Side-chain changes in a minibinder against a bS18 acetyltransferase

The target is [ribosomal protein bS18]-alanine N-acetyltransferase from an unclassified member of the Acidobacteriota. Its site spans a set of strands rich in glutamate, together with neighboring loops and helices. The binder has 72 residues, forming two helices and a C-terminal tail. All structures and binding effects described here are computed, and none has been measured.

Target sequence: MGRDDVTHGIRLATATDVGAILELEHSSPAAAHWKQADYERAITQPERLVLVAERQSKLVGFLVASTATAEWELENIAVSAMAKRQGIGRTLLLALIDSARKAKATEIRQEIRASNTAAQKLGLSLGFLDEGRRPNYYQNPTEDALLFKYLPSKG

Starting binder sequence: GKILRKILKILYNIITPLRKRLIKLEGRVEKNGDGEDTAADKIEIAIIKAILKPIDKAYRKIYRKVDFPPRN

Backbone model:
Amino acid sequence: MGRDDVTHGIRLATATDVGAILELEHSSPAAAHWKQADYERAITQPERLVLVAERQSKLVGFLVASTATAEWELENIAVSAMAKRQGIGRTLLLALIDSARKAKATEIRQEIRASNTAAQKLGLSLGFLDEGRRPNYYQNPTEDALLFKYLPSKG
Amino acid sequence: GKILRKILKILYNIITPLRKRLIKLEGRVEKNGDGEDTAADKIEIAIIKAILKPIDKAYRKIYRKVDFPPRN
Repeated sequence: MGRDDVTHGIRLATATDVGAILELEHSSPAAAHWKQADYERAITQPERLVLVAERQSKLVGFLVASTATAEWELENIAVSAMAKRQGIGRTLLLALIDSARKAKATEIRQEIRASNTAAQKLGLSLGFLDEGRRPNYYQNPTEDALLFKYLPSKG
Repeated sequence: GKILRKILKILYNIITPLRKRLIKLEGRVEKNGDGEDTAADKIEIAIIKAILKPIDKAYRKIYRKVDFPPRN
């Protein structure tokens, strides 16, 4: 997949994006905190999908998903504060959903902090379904994870 | 570790061609609909799904142990 094949400035990440991905992650308190080596490895793995959102040659968001099996899992996502008002998170998730449909994945799973109501609302608006919770799953601070699932075959 | 990552690679190499075959078969059934022409495809689909179910489960379990960084 070439860089320009992903609509609205969404493309596959390359190794040169890792610095900007780390900057986005550091500026996003809700994002998972990964090390540089984790992103470098994810970008080279055929069983992972790493997408970046680009606007005016600047990265404004990214996501990482595990895609090795039919049950995909959104592992990390972050969007710059300015880009949140521009729908970048929605565009990234729509691109992930499109990829999952093409790959015939049976579901996309996501775990979200209970306090992160914006991410919950975004997922619900795209058709993610509430699947329950895991008590005290997150730390610093301690809080529940809310579980969400998207079924690509149901559109 | 290193041994578990080798197992993941082996499982991935088993999963990938079976899923490609499954996708092709499911596409044929979807295109042709109900009929005797798709009966063999439906049987093969069921067999592939039965093979993949435990392998996918094993892959995900090992993956979370060795290659899964913390989530947000």

Each design is built from and compared with the reference, meaning the best binder so far. All changes are to binder residues.

Design 1 is Asp67Ile/Pro70Tyr, both in the tail. Asp67 forms a salt bridge with target Arg41 and hydrogen bonds with target Gln45 and Arg48, while the Pro70 backbone bonds to target Trp34. Predicted binding is about the same, and the starting binder remains the reference. Ile67 only grazes target Arg48, as Tyr70 does Trp34, which suggests that the lost polar contacts contribute little on balance.

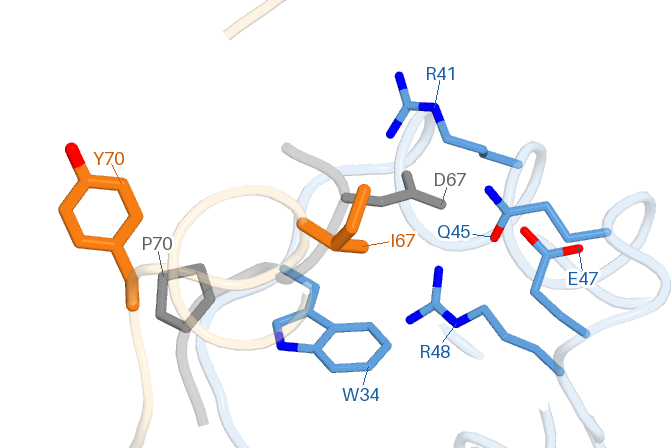
Asp67Ile/Pro70Tyr, with old side chains in gray, new ones in orange, and target Trp34, Arg41, Gln45 and Arg48 in blue. Dashes in these pictures mark polar contacts in a single prediction; the text counts only contacts that most of the models share.

Design 2 makes Ile23Val/Glu26Gln in helix 1. Ile23 rests against target Lys104, and Glu26 has no steady partner. The pair is predicted to strengthen binding and becomes the reference. Val23 keeps the lysine contact and Gln26 joins it. The smaller branched residue and the neutral amide may fit better around the lysine's long side chain, though their contributions cannot be separated.

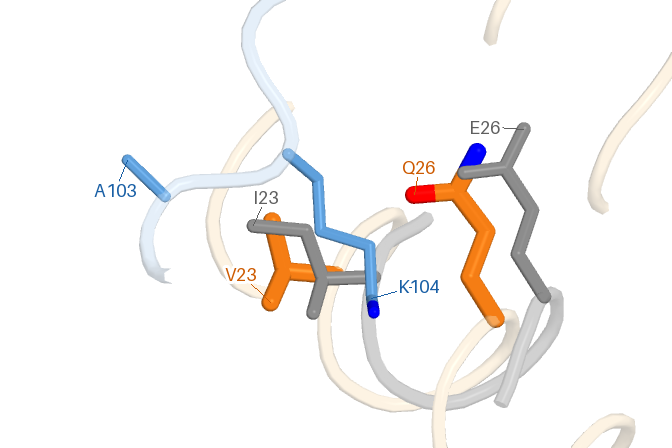
Ile23Val/Glu26Gln beside target Ala103 and Lys104.

Design 3 combines Arg19Asp/Tyr63Ala/Phe68Tyr/Pro69Asp. Arg19 in helix 1 touches target Ala70, and Tyr63 in helix 2 lies against target Ser66 while hydrogen bonding to Arg48 and Glu75. In the tail, Phe68 skims the target's strands and Pro69 meets its Trp34. The predicted loss is large, and the changes are dropped. No reliable bound pose emerges. Removing a ring and adding two acids near an acidic surface are both plausible causes.

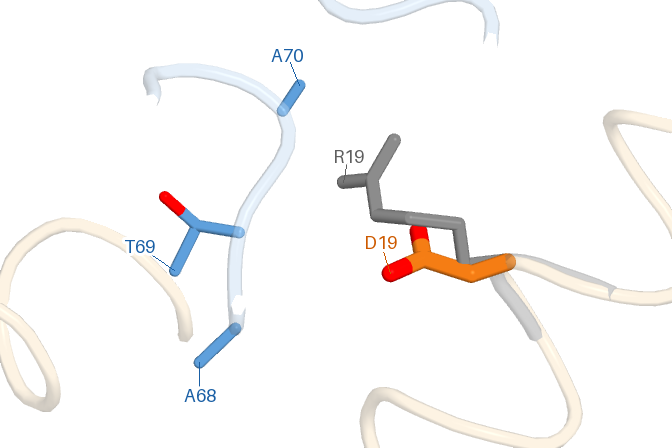
Arg19Asp laid onto the reference pose, near target Ala68, Thr69 and Ala70.

Design 4 is Ile15Leu/Arg64Gln. Ile15 in helix 1 brushes target Ala68 and Thr69, while Arg64 in helix 2 forms salt bridges with target Glu73 and Glu111 and a hydrogen bond with Tyr137. This design is predicted to bind more weakly and is set aside. Leu15 stays marginal, and Gln64 hardly reaches target Glu73. The likely cost is withdrawing a positive charge from the glutamates without supplying another.

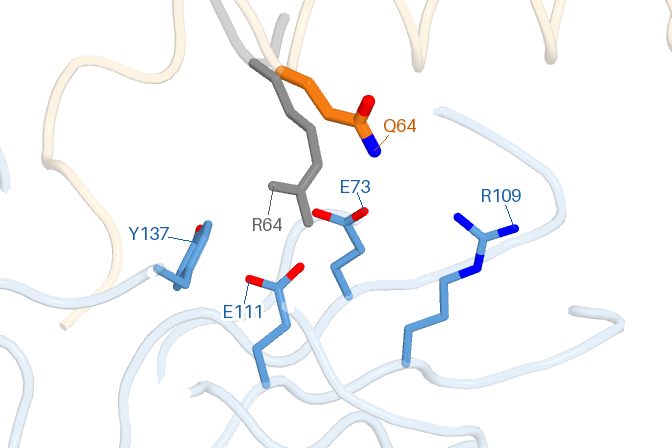
Arg64Gln with target Glu73, Arg109, Glu111 and Tyr137.

Design 5 places Ile48Leu/Asp56Ser in helix 2. Ile48 makes no lasting target contact, and Asp56 sits against target Thr69. The result is a predicted gain, and both changes carry forward. Leu48 also lacks a partner and Ser56 still meets the threonine, so the contacts do not explain the gain. Shedding a negative charge near an acidic site may contribute.

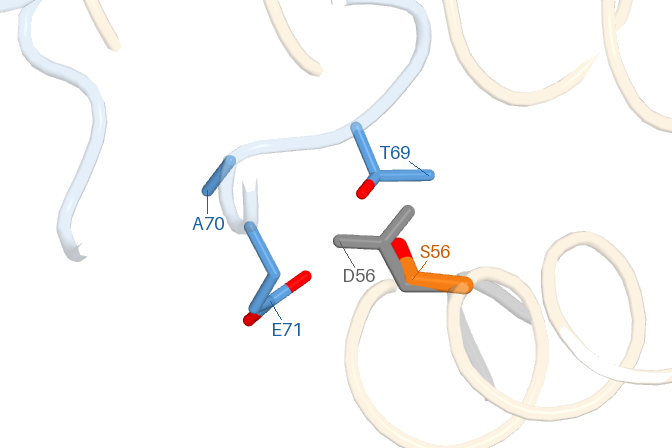
Asp56Ser next to target Thr69, Ala70 and Glu71.

Design 6 is Arg60Lys/Phe68Arg. Arg60 in helix 2 pairs with target Glu71, close to the like charge of target Arg109, and Phe68 now leans on target Glu73. Binding is expected to stay much as it is, so the reference stands. Lys60 shifts its salt bridge to target Glu73, and Arg68 pairs with Glu73 and Glu111, while binder Arg64 loses its own bridge to Glu111. The three basic residues may be competing for the same carboxylates.

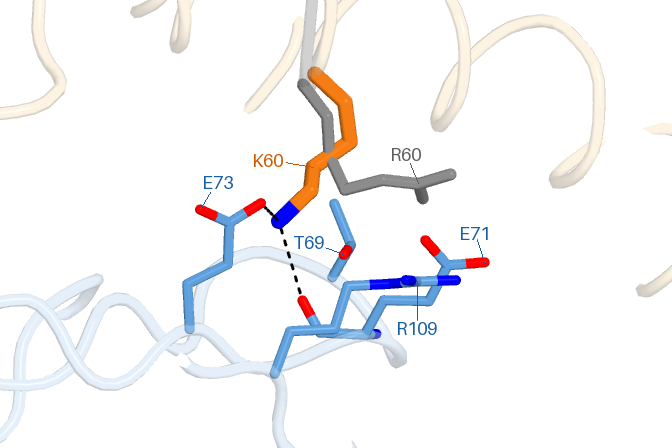
Arg60Lys among target Thr69, Glu71, Glu73 and Arg109.

Design 7 carries Tyr12Phe/Thr16Ala/Arg64Thr/Phe68Arg. In helix 1, Tyr12 covers target Pro46, Glu47 and Ala68, and Thr16 has no steady contact. Arg64 bridges target Glu73 and Glu111, with Phe68 also against Glu73. The combination is predicted to bind more tightly and becomes the reference.

Phe12 keeps the same neighbors, and neither Ala16 nor Thr64 engages the target. Arg68 forms salt bridges with target Glu73 and Glu75, and the binder's terminal Asn72 gains hydrogen bonds to the backbone of target Glu75 and Ile77. Moving the charge from helix to tail may let the tail settle along this strand, although no single change can take the credit.

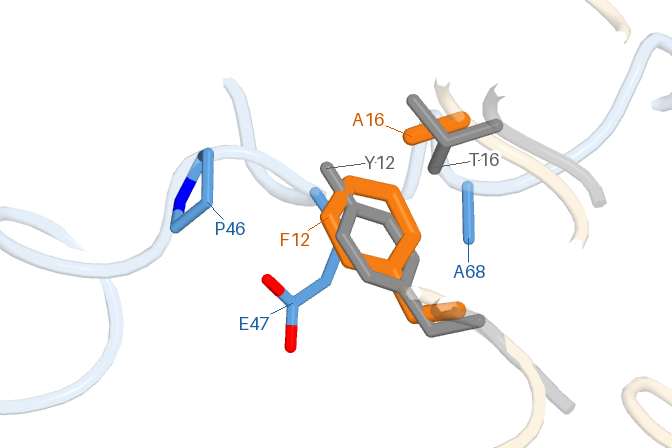
Tyr12Phe/Thr16Ala with target Pro46, Glu47 and Ala68.

Design 8 is Arg19Leu/Gln26Tyr. Arg19 lies across target Thr69 and Ala70 and hydrogen bonds to the backbone of Ala103, while Gln26 touches target Lys104. These changes are expected to hurt and are not kept. Tyr26 retains the lysine contact, but Leu19 reaches only target Thr69. Leucine is shorter than arginine and its side chain cannot donate a hydrogen bond, so it probably fails to link the two target segments.

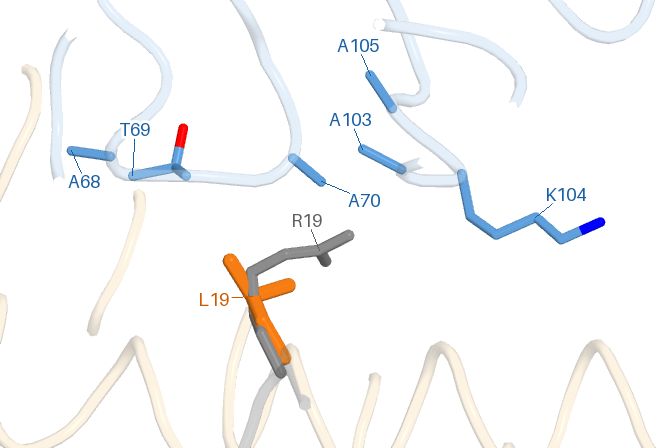
Arg19Leu with target Thr69, Ala70, Ala103 and Lys104.

Design 9 makes Phe12Trp/Arg19Pro/Tyr63Gln/Arg71Ala. Phe12 sits by target Pro46, Arg19 reaches target Ala103, and Tyr63 bonds to target Glu75. Arg71 in the tail bridges target Glu73 and Glu111 and bonds to Tyr137. Binding is predicted to weaken greatly, and the reference is retained. The variant cannot be placed on the target with confidence. Proline may disrupt helix 1, and alanine cannot replace the tail's salt bridges.

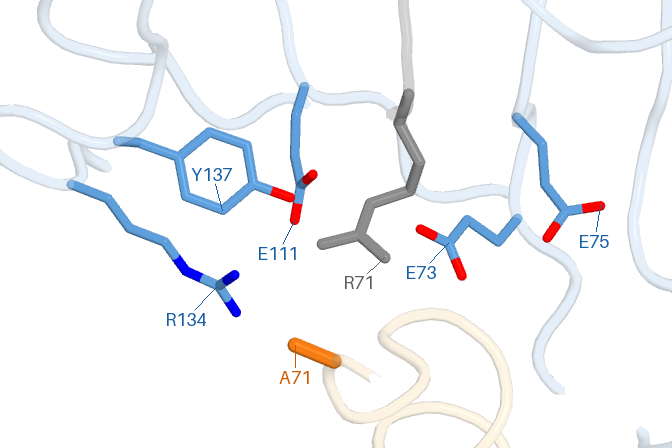
Arg71Ala laid onto the reference pose, with target Glu73, Glu75, Glu111 and Tyr137.

Design 10, Gly1Asn/Ala16Thr, alters the N-terminus and helix 1 at positions with no steady target contact. It gives a predicted loss and is discarded. Neither new residue gains a partner, though binder Arg71 sits less closely against target Glu73 and Glu75. The contacts offer no direct explanation.

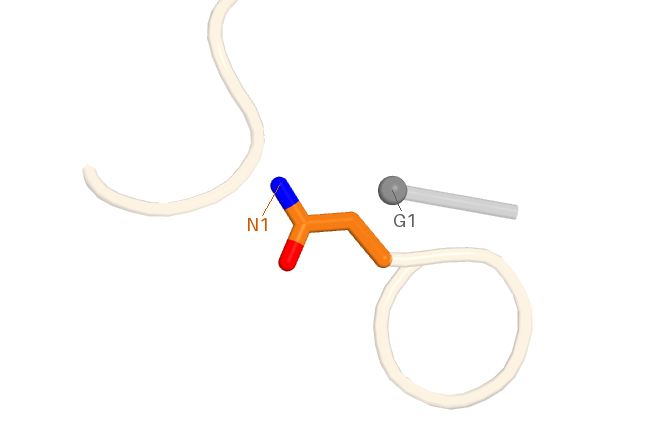
Gly1Asn, with no target residue near enough to draw.

Design 11 is Arg60Asp/Arg71Phe. Arg60 pairs with target Glu71, and Arg71 with target Glu73 and Glu111. The variant is predicted to bind far more weakly and goes no further. Asp60 hydrogen bonds to target Thr69 but puts a negative charge beside Glu71. Phe71 merely rests on target Glu111, and binder Asn72 loses its hold on the strand. Poorer charge complementarity is the likely reason.

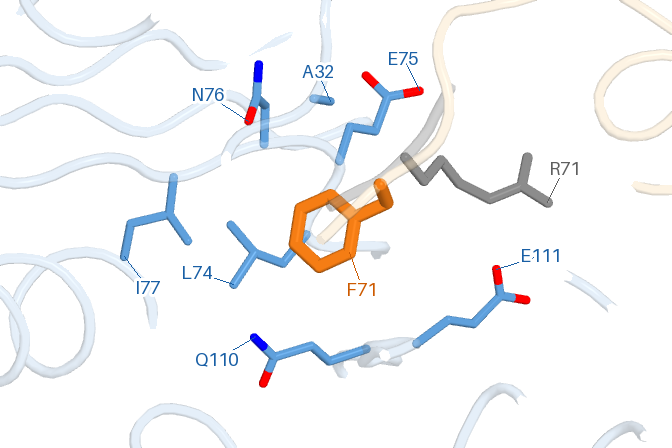
Arg71Phe near target Glu75, Asn76, Ile77 and Glu111.

Design 12 is Ser56Asn/Pro69Asn. Ser56 touches target Thr69, and Pro69 nestles against target Trp34 and Asp38. A large predicted loss leaves the reference in place. Both asparagines keep those neighbors, so local contacts explain little. Binder Arg71, however, trades its bridge to target Glu111 for one to Glu75. Because proline restricts the backbone, its removal may leave the tail less well organized.

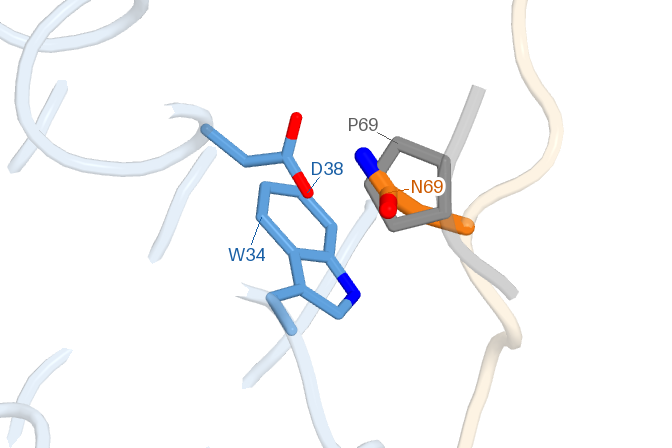
Pro69Asn against target Trp34 and Asp38.

Design 13 combines Arg19Phe/Gln26Arg/Arg68Lys/Pro69Ala. Arg19 bonds to target Ala103, Gln26 meets target Lys104, Arg68 bridges target Glu73 and Glu75, and Pro69 contacts target Trp34 and Asp38. The set is expected to hurt considerably and is dropped. Phe19 keeps only target Ala70, Arg26 scarcely meets the lysine, Lys68 pairs with target Glu73 and Glu111, and Ala69 loses Asp38. Losses along helix 1 and the tail probably add up.

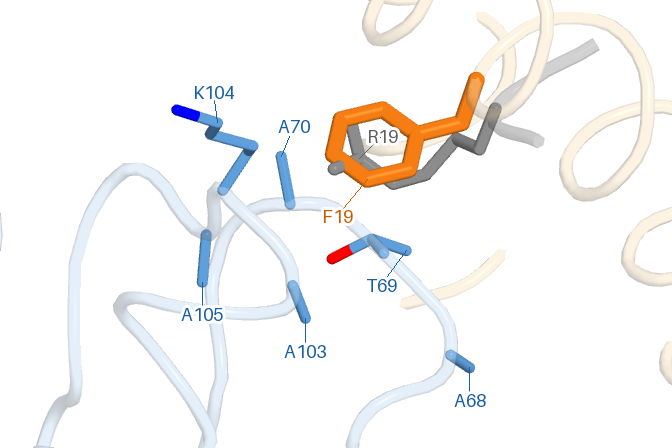
Arg19Phe with target Thr69, Ala70, Ala103 and Lys104.

Design 14 is Ala16Thr/Val23Ile/Ser56Asp/Arg68Leu. Ala16 has no partner, Val23 touches target Lys104, Ser56 touches target Thr69, and Arg68 bridges target Glu73 and Glu75. Predicted binding is much weaker, so none is kept. Thr16 makes no contact, and Ile23 and Asp56 each add one, to target Ala103 and Ala70 respectively, but Leu68 disengages. The absence of a positive charge at both binder positions 64 and 68 may outweigh those additions.

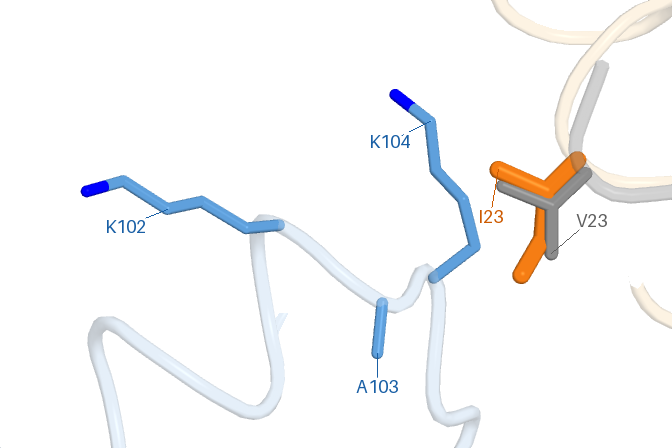
Val23Ile beside target Lys102, Ala103 and Lys104.

Design 15 makes Tyr63Arg/Arg68Glu. Tyr63 lies on target Ser66 and bonds to Glu75, which also pairs with binder Arg68. The changes are predicted to weaken binding and are set aside. Arg63 picks up target Glu73 and Glu75 but sits near the positive Arg48, while Glu68 finds no partner. Repulsion may unsettle the tail, where the Pro70 backbone loses its bond to target Trp34.

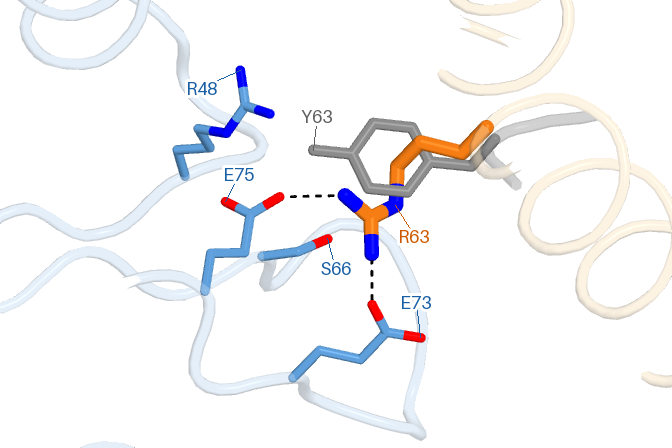
Tyr63Arg among target Arg48, Ser66, Glu73 and Glu75.

Design 16 is Tyr63Phe/Pro69Gly. The Tyr63 hydroxyl bonds to target Glu75, and Pro69 fits against target Trp34 and Asp38. The outcome is a predicted loss, and the reference holds. Phe63 contacts target Arg48 and Ser66 without that hydrogen bond, and Gly69 only brushes Trp34. The missing hydroxyl, a more flexible tail, or both could be responsible.

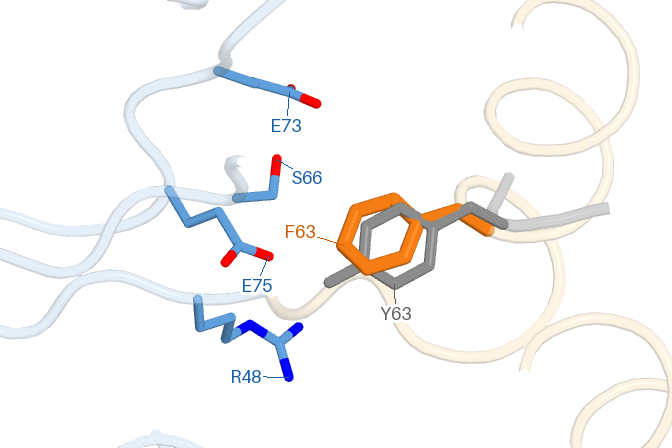
Tyr63Phe among target Arg48, Ser66, Glu73 and Glu75.

Design 17 carries Arg19Gln/Glu30Arg/Arg60His/Arg71Glu. Arg19 bonds to target Ala103, Glu30 in helix 1 pairs with target Lys104, and Arg60 and Arg71 bridge the target's glutamates. The variant is expected to bind far more weakly and is discarded. Gln19 makes only glancing contacts, Arg30 faces the lysine's like charge, and His60 forms hydrogen bonds in place of a salt bridge. Glu71 moves to target Ala32 and Tyr138. Undoing charge pairs across the interface probably explains the loss.

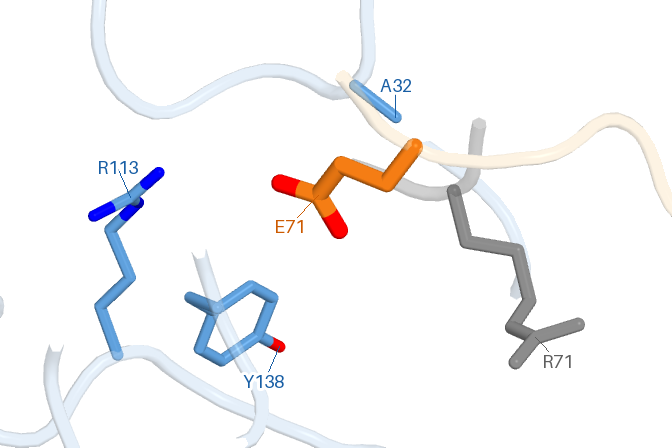
Arg71Glu, with the reference binder laid onto the new pose near target Ala32, Arg113 and Tyr138.

Design 18 is Phe12Arg/Val23Phe/Arg68Lys/Pro69Ile. Phe12 covers target Pro46, Glu47 and Ala68, Val23 meets target Lys104, Arg68 bridges target Glu73 and Glu75, and Pro69 lies against target Trp34 and Asp38. A large loss is predicted, and the reference stays. Arg12 gains a salt bridge to target Glu47 but gives up its other neighbors. Phe23 adds target Ala103, Lys68 swaps Glu75 for Glu111, and Ile69 keeps the proline's partners. The new contacts apparently cannot make up for lost aromatic packing, an altered tail, or both.

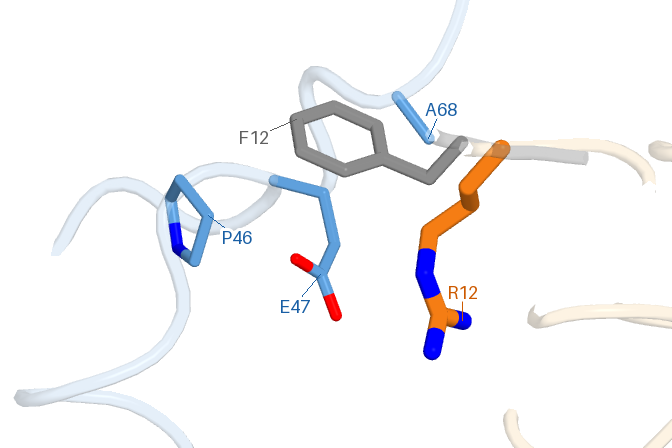
Phe12Arg with target Pro46, Glu47 and Ala68.

The best binder overall is design 7, which is predicted to bind far more tightly than the start and has a confidently modelled interface. It carries Tyr12Phe/Thr16Ala/Ile23Val/Glu26Gln/Ile48Leu/Asp56Ser/Arg64Thr/Phe68Arg.

Final binder sequence: GKILRKILKILFNIIAPLRKRLVKLQGRVEKNGDGEDTAADKIEIAILKAILKPISKAYRKIYTKVDRPPRN

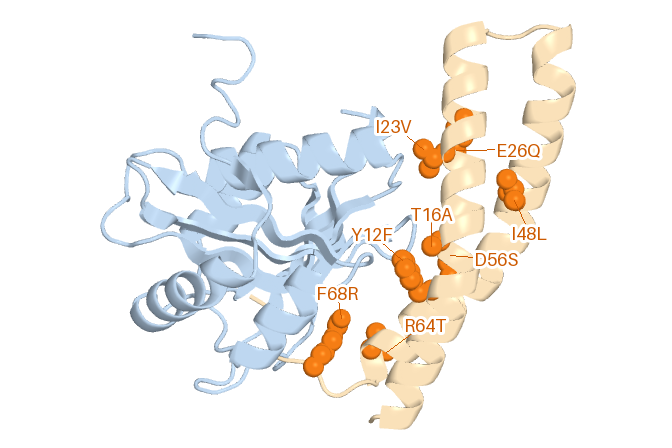
The final complex, with the target in pale blue, the binder in pale orange, and side chains that differ from the start as orange spheres.

The predictions favor well-placed positive charge against target Glu71, Glu73, Glu75 and Glu111, supplied by binder arginines at 60, 68 and 71. Binder Arg64 appears dispensable when Arg68 is present. They also favor Tyr63, whose hydroxyl reaches target Glu75, and a rigid Pro69 against target Trp34, with binder Asn72 bonding along the strand backbone. On helix 1, the preferred pattern is an aromatic ring at 12, a long hydrogen bond donor such as arginine at 19, and Val23, Gln26 and Glu30 around target Lys104. Small neutral residues at 16 and 56 accompany predicted gains.

The predictions disfavor acids facing the glutamates, removing a positive charge there without replacement, and substituting Arg19, Tyr63 or Pro69. Since every design changes several residues, these preferences are inferred from recurring patterns across combinations.